# Substitutions in a minibinder against CmtR

The target is the HTH-type transcriptional regulator CmtR.

Target sequence: MLTCETRESALARLGRALADPTRCRILVALLDGVCYPGQLASHLGLTRSNVSNHLSCLRGCGLVIATYEGRQVRYALADSHLARALGELVQVVLAVDTDQPCVTEHATSEALVTTADQNRRS

Starting binder, 67 residues: SDEDESELLVAILALAYGLGKALNDPDKIDETIKKLKKTYEYLVKKYPKHRDEIKEIYEMIIKIIKS

The predicted pose of the binder on its target:
Amino acid sequence: MLTCETRESALARLGRALADPTRCRILVALLDGVCYPGQLASHLGLTRSNVSNHLSCLRGCGLVIATYEGRQVRYALADSHLARALGELVQVVLAVDTDQPCVTEHATSEALVTTADQNRRS
Amino acid sequence: SDEDESELLVAILALAYGLGKALNDPDKIDETIKKLKKTYEYLVKKYPKHRDEIKEIYEMIIKIIKS
Repeated sequence: MLTCETRESALARLGRALADPTRCRILVALLDGVCYPGQLASHLGLTRSNVSNHLSCLRGCGLVIATYEGRQVRYALADSHLARALGELVQVVLAVDTDQPCVTEHATSEALVTTADQNRRS
Repeated sequence: SDEDESELLVAILALAYGLGKALNDPDKIDETIKKLKKTYEYLVKKYPKHRDEIKEIYEMIIKIIKS
């Protein structure tokens, strides 16, 4: 699993991973403690193979880790810093979009997902 | 420190998100570049301790988009 990837290539791969509305929904569900692909699929209304493909992409860019528990695989965010950063990321996005200094915490999860969905539909 | 690492991580994720939007939707590249500049300006104001790292990352992203 060694890589000679440039910083530019790594940053682009991370960006593409984050700019997908379905992957954003998966990241938020992981924050809420939904950790198994079947549960993610049920929770989000997706197929298990679709969820597994997105989780593979997220793992490839270092956002999630997989732990094998017999026949099941548990997914989690890579660390607690990422969890805090995802919440704050939504605040940054809302602040830039609205040009306002205060954004309520109630909008955090929905704002990130909504912004990603709007970008993909356009 | 842990807080310093979190602040830089937020900045990296926010700038990477903007890069991803640019790469995924090139028809809106001008709009995305404008938002990315606003994001950069917001981040250096919010996290002045990381100003140099944020600038380096922002300039790298602009280079990627314009290459």

All structures and binding effects here are model predictions, and none is an experimental finding.

## Trial 1: L13M and T39S

With L13M and T39S, predicted binding weakens. In the binder's first helix, Leu13 rests against target Leu14 and Ala85, whereas methionine reaches toward Leu18, Leu82, Leu86 and Leu89. In the second helix, Thr39 only grazes target Val92 and Val96, and serine keeps just the brush with Val96. Methionine may fit this hydrophobic patch less snugly despite its reach, but either substitution could be responsible. The starting design remains the baseline.

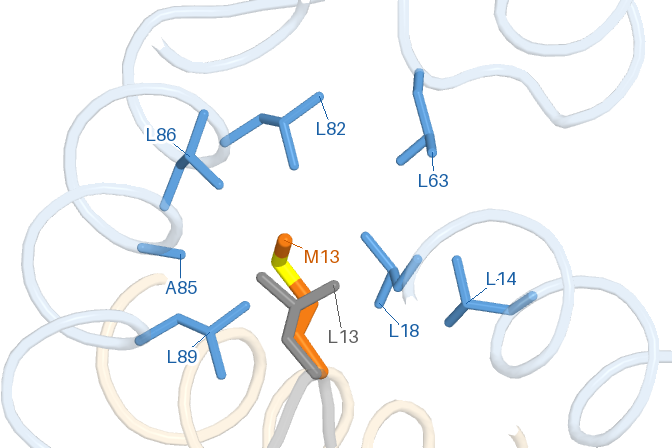
L13M near target Leu14, Leu18, Leu82, Ala85, Leu86 and Leu89, with the old side chain gray, the new one orange and the target's residues blue. Each close-up shows one of several predicted models, with close polar atoms joined by dashes; the description keeps to bonds found in a majority of the models.

## Trial 2: A16I

Predicted affinity for the A16I variant goes down sharply. The binder's Ala16, in the first helix, sits against target Leu14. Isoleucine touches Leu11 as well, but binder Leu19 loses target Ala12, binder Ile61 loses Leu11, and the salt bridge from binder Lys46 to Glu88 breaks. Such scattered losses suggest that the larger side chain pushes the surfaces out of register. Alanine stays.

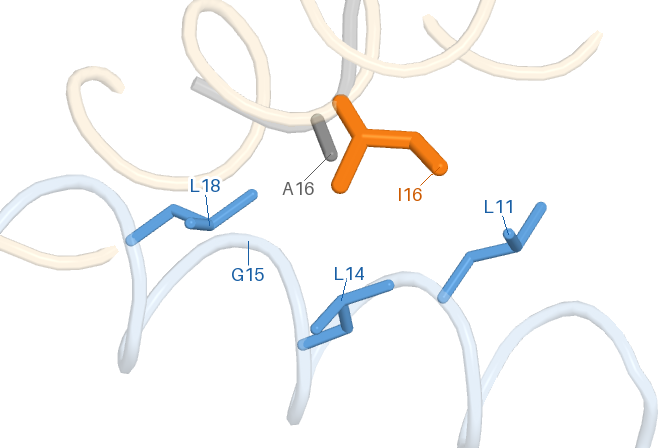
A16I beside target Leu11, Leu14, Gly15 and Leu18.

## Trial 3: L13M, K35E and E56L

Together, L13M, K35E and E56L appear highly detrimental to predicted binding. Binder Met13 again trades target Leu14 and Ala85 for other leucines. In the second helix, K35E turns a salt bridge with target Asp97 into a close pairing of negative charges, and in the third, E56L gives up a salt bridge with target Arg7. Repulsion is a plausible cost, though the effects cannot be separated. None is kept.

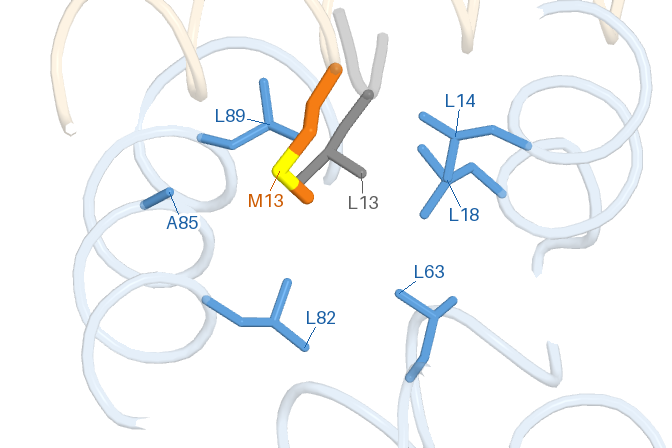
L13M among target Leu14, Leu18, Leu82, Ala85 and Leu89.

## Trial 4: V10T and G18Y

The combination of V10T and G18Y helps binding in the model. Both lie in the binder's first helix. Threonine is about the size of valine and lies against the same target residues, Ala85 and Glu88. Gly18 makes no lasting contact, while tyrosine is long enough to hydrogen-bond to target Asp97. Nearby, binder Lys35 picks up target Val96 as binder Tyr42 loses it. The new hydrogen bond is an attractive explanation, but neither substitution is tested alone. Both enter the baseline.

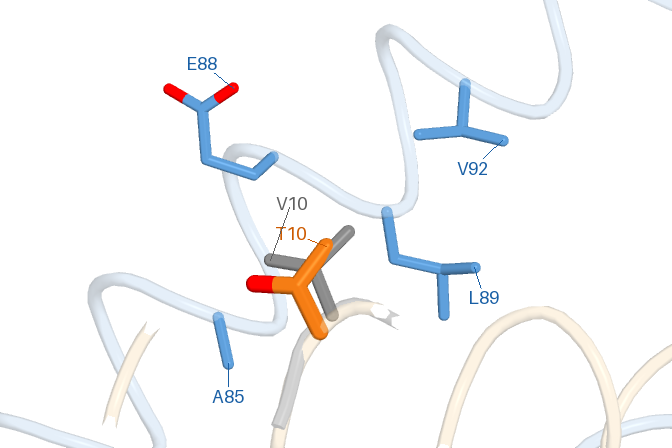
V10T with target Ala85, Glu88, Leu89 and Val92.

## Trial 5: A16Q and T39M

With A16Q and T39M, predicted binding weakens greatly. Binder Gln16 spreads from target Leu14 onto Leu11, as isoleucine did, and brings a polar amide between hydrophobic side chains. Binder Met39 makes fuller contact with target Val92 and Val96 than threonine does. Meanwhile, binder Leu13 shifts from target Leu14 and Ala85 to Leu89, and binder Tyr17 loses Leu18. Crowding at position 16 would fit both variants tried there, although Met39 may contribute. The baseline is unchanged.

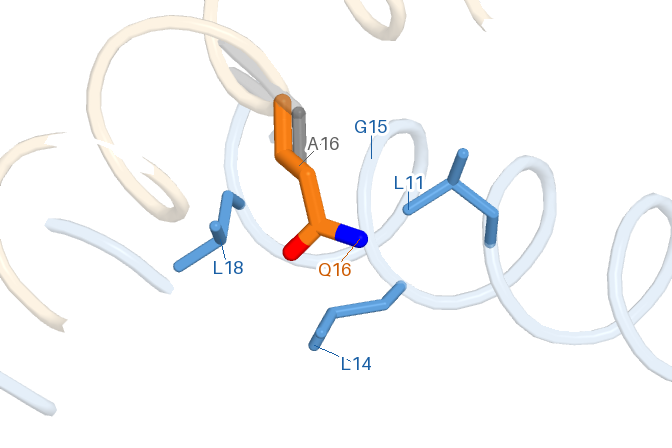
A16Q beside target Leu11, Leu14, Gly15 and Leu18.

## Trial 6: D25H

Predicted affinity for the D25H variant stays about the same. Asp25, in the loop after the binder's first helix, hydrogen-bonds to the target's last residue, Ser122, while histidine finds no stable partner. Elsewhere, binder Asn24 bonds to target Arg16, binder Lys63 pairs with Glu8, and binder Lys35 slips off Val96. A bond to a chain end may be worth little, or these shifts may offset its loss. Asp25 stays.

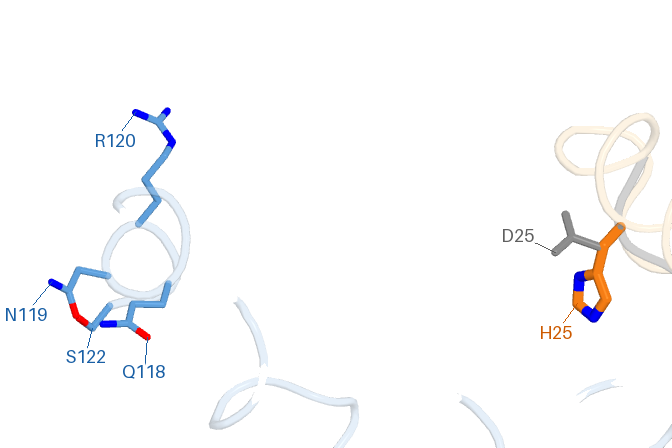
D25H near target Gln118, Asn119, Arg120 and Ser122.

## Trial 7: S6V

S6V appears beneficial to predicted binding. Near the start of the binder's first helix, Ser6 leans on target Arg84 in the baseline, and valine covers both Arg84 and His81. Its methyl groups probably suit the histidine ring and the hydrocarbon stretch of arginine, a reminder that polar residues offer packing surface too. A salt bridge from binder Lys63 to target Glu8 also appears. The gain belongs to this single substitution, which joins the baseline.

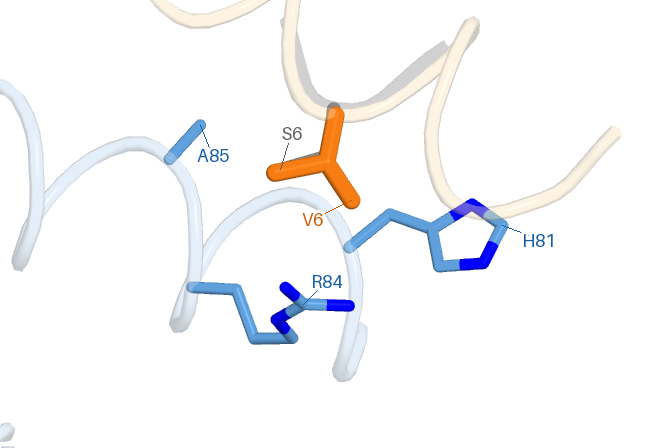
S6V against target His81, Arg84 and Ala85.

## Trial 8: Y17F, K21L and I61A

Made together, Y17F, K21L and I61A help binding in the model. Binder Phe17 keeps tyrosine's contacts with target Leu18, Ala19 and Val93 and adds Leu112, Thr115 and Ala116, a largely nonpolar setting for the ring. One helical turn along, Leu21 retains lysine's contact with target Ala19 and also meets Asn119.

In the binder's third helix, Ala61 nearly lets go of target Leu11, which Ile61 had pressed against, but its neighbors Ile57 and Met60 take over. Binder Asn24 also bonds to the backbone of target Ala19, while binder Leu19 loses Ala12. The helices may be settling into a closer fit, with no single substitution clearly responsible. All three are carried forward.

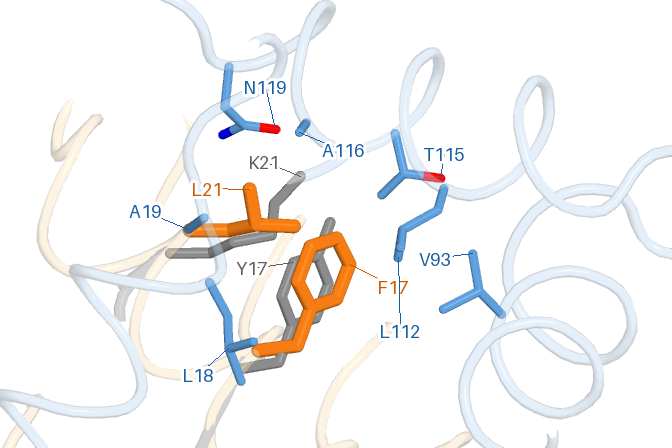
Y17F and K21L with target Leu18, Ala19, Val93, Leu112, Thr115, Ala116 and Asn119.

## Trial 9: I12Y, N24T and K63R

With I12Y, N24T and K63R, predicted binding holds steady. Binder Tyr12 lies against target Leu11 and Leu14, which isoleucine hardly reaches. At the end of the first helix, Thr24 exchanges asparagine's bond to the target Ala19 backbone for contact with Arg16. Binder Arg63 preserves the positive charge and the salt bridge with target Glu8, while binder Leu13 loses Leu18. Gains and losses may cancel, and the baseline stands.

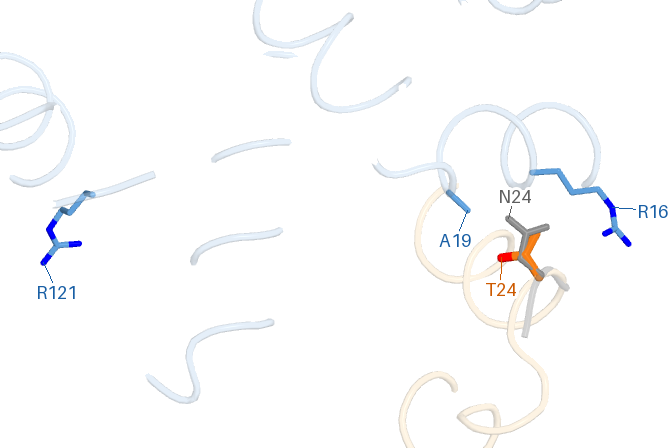
N24T near target Arg16, Ala19 and Arg121.

## Trial 10: D25S

Predicted affinity for the D25S variant is essentially unchanged. In this baseline, the binder's loop residue Asp25 only skims target Asn119. Serine hydrogen-bonds to that residue, including its backbone. As with histidine, the change hardly matters, perhaps because polar contacts at this edge merely replace bonds to water. Serine is not adopted.

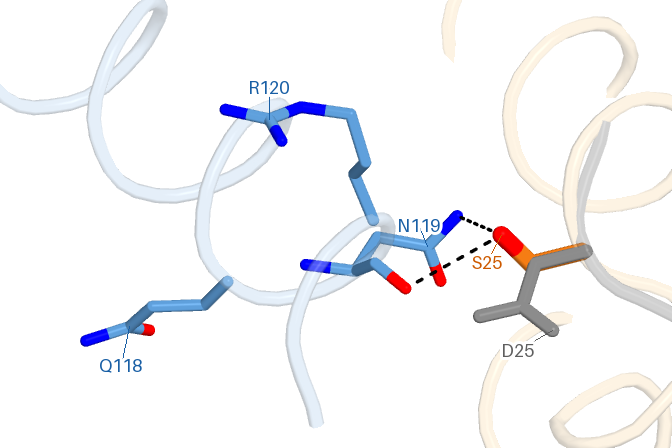
D25S near target Gln118, Asn119 and Arg120.

## Trial 11: I57V

I57V appears inconsequential for predicted binding. Valine is a carbon shorter than isoleucine but still reaches target Leu11 from the binder's third helix, so the hydrophobic contact survives. Far away, binder Val6 loses touch with target Ala85 at no evident cost. The baseline keeps Ile57.

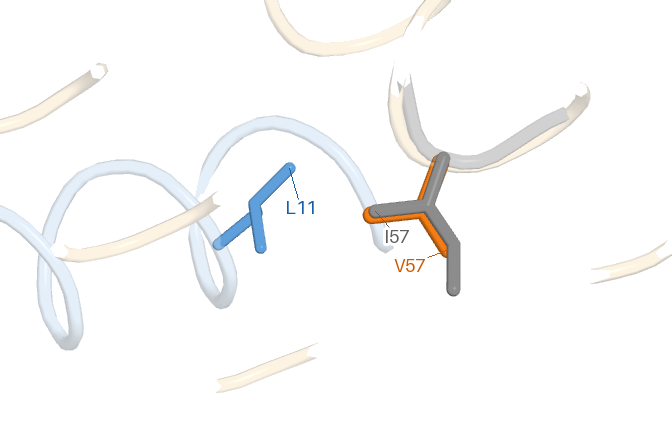
I57V against target Leu11.

## Trial 12: F17Y

The reversion F17Y neither helps nor hurts binding in the model. Binder Tyr17 holds on to target Leu18, Ala19 and Val93 but gives up phenylalanine's contacts with Leu112, Thr115 and Ala116. Those extra contacts therefore seem to add little, and Y17F alone is unlikely to explain the gain in trial 8. Either ring serves, and Phe17 stays.

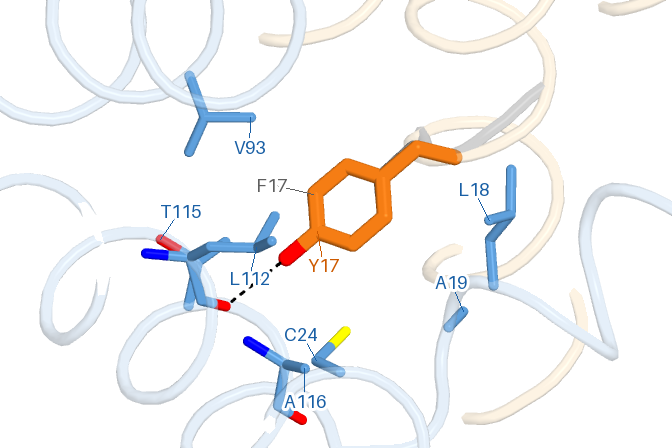
F17Y among target Leu18, Ala19, Val93, Leu112, Thr115 and Ala116.

## Trial 13: L23I

With L23I, predicted binding holds steady. Late in the binder's first helix, leucine and isoleucine both rest on target Ala12 and Arg16. They have the same size and similar hydrophobicity, and this spot seems indifferent to where the side chain branches. Leu23 is retained.

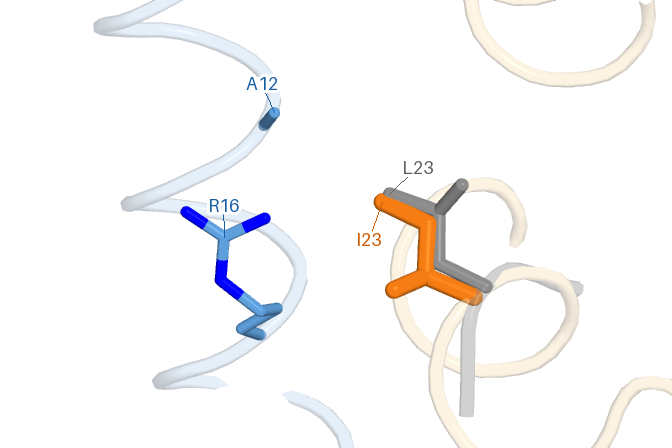
L23I against target Ala12 and Arg16.

## Trial 14: A14Q and L23Y

Predicted affinity for the variant with A14Q and L23Y goes down. Binder Ala14, in the first helix, sits just at the edge of target Leu89 and Val92, and glutamine presses a polar side chain against them. Binder Tyr23 keeps target Arg16 but loses Ala12. Binder Phe17 gains Leu89, but the hydrogen bond from binder Tyr18 to target Asp97 disappears, along with Val6's contact with Ala85 and Tyr42's with Ala95. Added bulk at either position could be shifting the binder. Both substitutions are dropped.

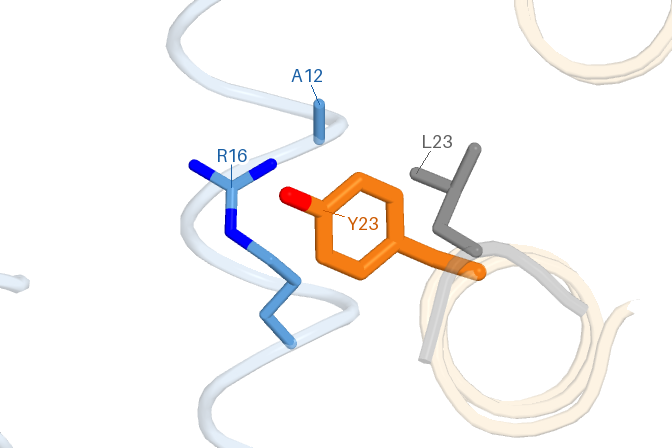
L23Y beside target Ala12 and Arg16.

## Trial 15: E56L and K63D

E56L and K63D together appear inconsequential for predicted binding. Both remove salt bridges from the binder's third helix: Leu56 scarcely reaches target Arg7, and Asp63 puts a negative charge beside Glu8, where lysine had paired. The contacts do not explain why this costs so little, though water may screen these charges. The result suggests that E56L was not the main problem in trial 3. The baseline stays as it is.

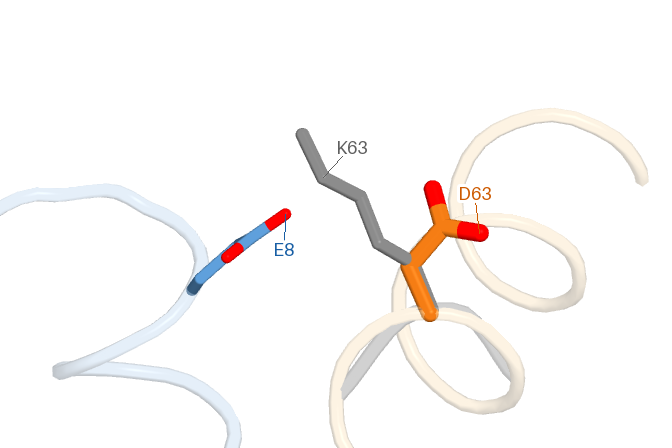
K63D next to target Glu8.

## Trial 16: L23M and K38R

The pairing of L23M and K38R neither helps nor hurts binding in the model. Binder Met23 keeps target Ala12 but leaves Arg16. In the second helix, Arg38 preserves lysine's hydrogen bond to the target Val96 backbone and lies against that residue, but lacks the salt bridge to Asp99. Binder Tyr42 also regains Val96. These chemically conservative swaps seem to trade contacts of similar worth, and neither is kept.

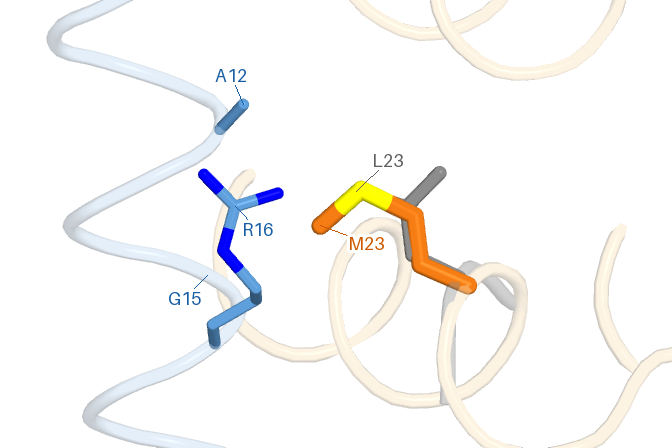
L23M near target Ala12, Gly15 and Arg16.

## Trial 17: I12W and N24R

With I12W and N24R, predicted binding holds steady. Binder Trp12 covers target Arg7 and Leu11, where isoleucine made only glancing contact with Leu11 and Leu14. Binder Arg24 keeps the hydrogen bond to the target Ala19 backbone and extends to that of Ala116. Salt bridges form from binder Lys46 to target Glu88 and from binder Glu53 to Arg7, but binder Phe17, Leu43 and Ile64 lose target Ala19, Val92 and Leu11, respectively. Lost packing may cancel the additions, and the baseline is unchanged.

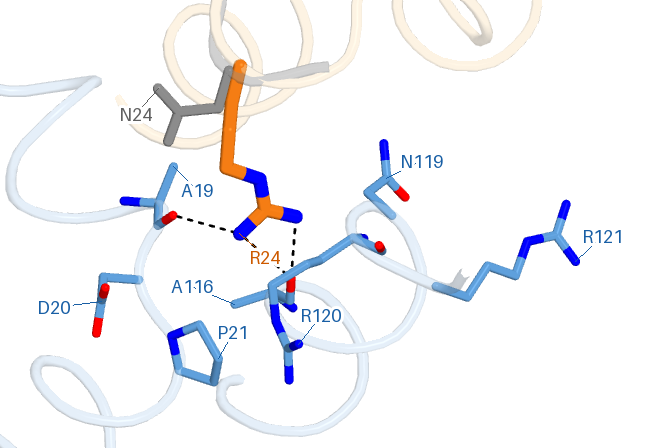
N24R near target Ala19, Asp20, Ala116 and Asn119.

## The final design

The best design overall is the baseline from trial 8, carrying S6V, V10T, Y17F, G18Y, K21L and I61A. It is predicted to bind far better than the starting design, with a confidently modelled interface.

Final sequence: SDEDEVELLTAILALAFYLGLALNDPDKIDETIKKLKKTYEYLVKKYPKHRDEIKEIYEMAIKIIKS

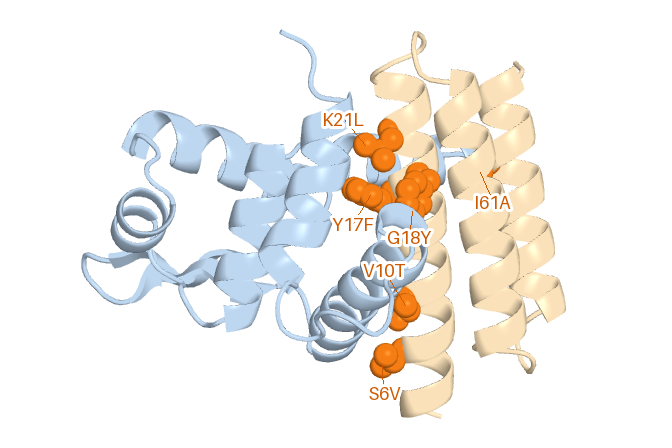
The whole final complex, with the target pale blue, the binder pale orange and the side chains that differ from the start as orange spheres.

## What CmtR wants from a binder

The predictions favor a mostly hydrophobic first helix laid across target Leu11, Leu14, Leu18, Leu82, Ala85 and Val93. On the binder, that means leucine at 13, a small residue at 16 and an aromatic ring at 17, either phenylalanine or tyrosine. Valine at 6, against target His81 and Arg84, is the only gain traced to one substitution. Binder Thr10 and Tyr18, the latter bonding to target Asp97, are favored as a pair. Leu21 and Ala61 are supported only as part of a group, and a medium-sized nonpolar side chain suits position 23.

The binder's other helices flank this core. Tyr42 and Leu43 cover target Val92, while Ile57, Met60 and Ile64 surround target Leu11. Positive residues at binder positions 35 and 38 complement the region around target Asp97 and Asp99. The salt bridges to target Arg7 and Glu8 look dispensable, and the changes tried at binder positions 12, 24 and 25 bring no net predicted gain.

The clearest thing to avoid is bulk at binder position 16. Methionine at 13, a negative charge at 35, and glutamine at 14 with tyrosine at 23 are also suspect, though each appears only alongside other substitutions. Larger side chains often add local contacts while disturbing others, so the predictions favor preserving the fit of the whole interface.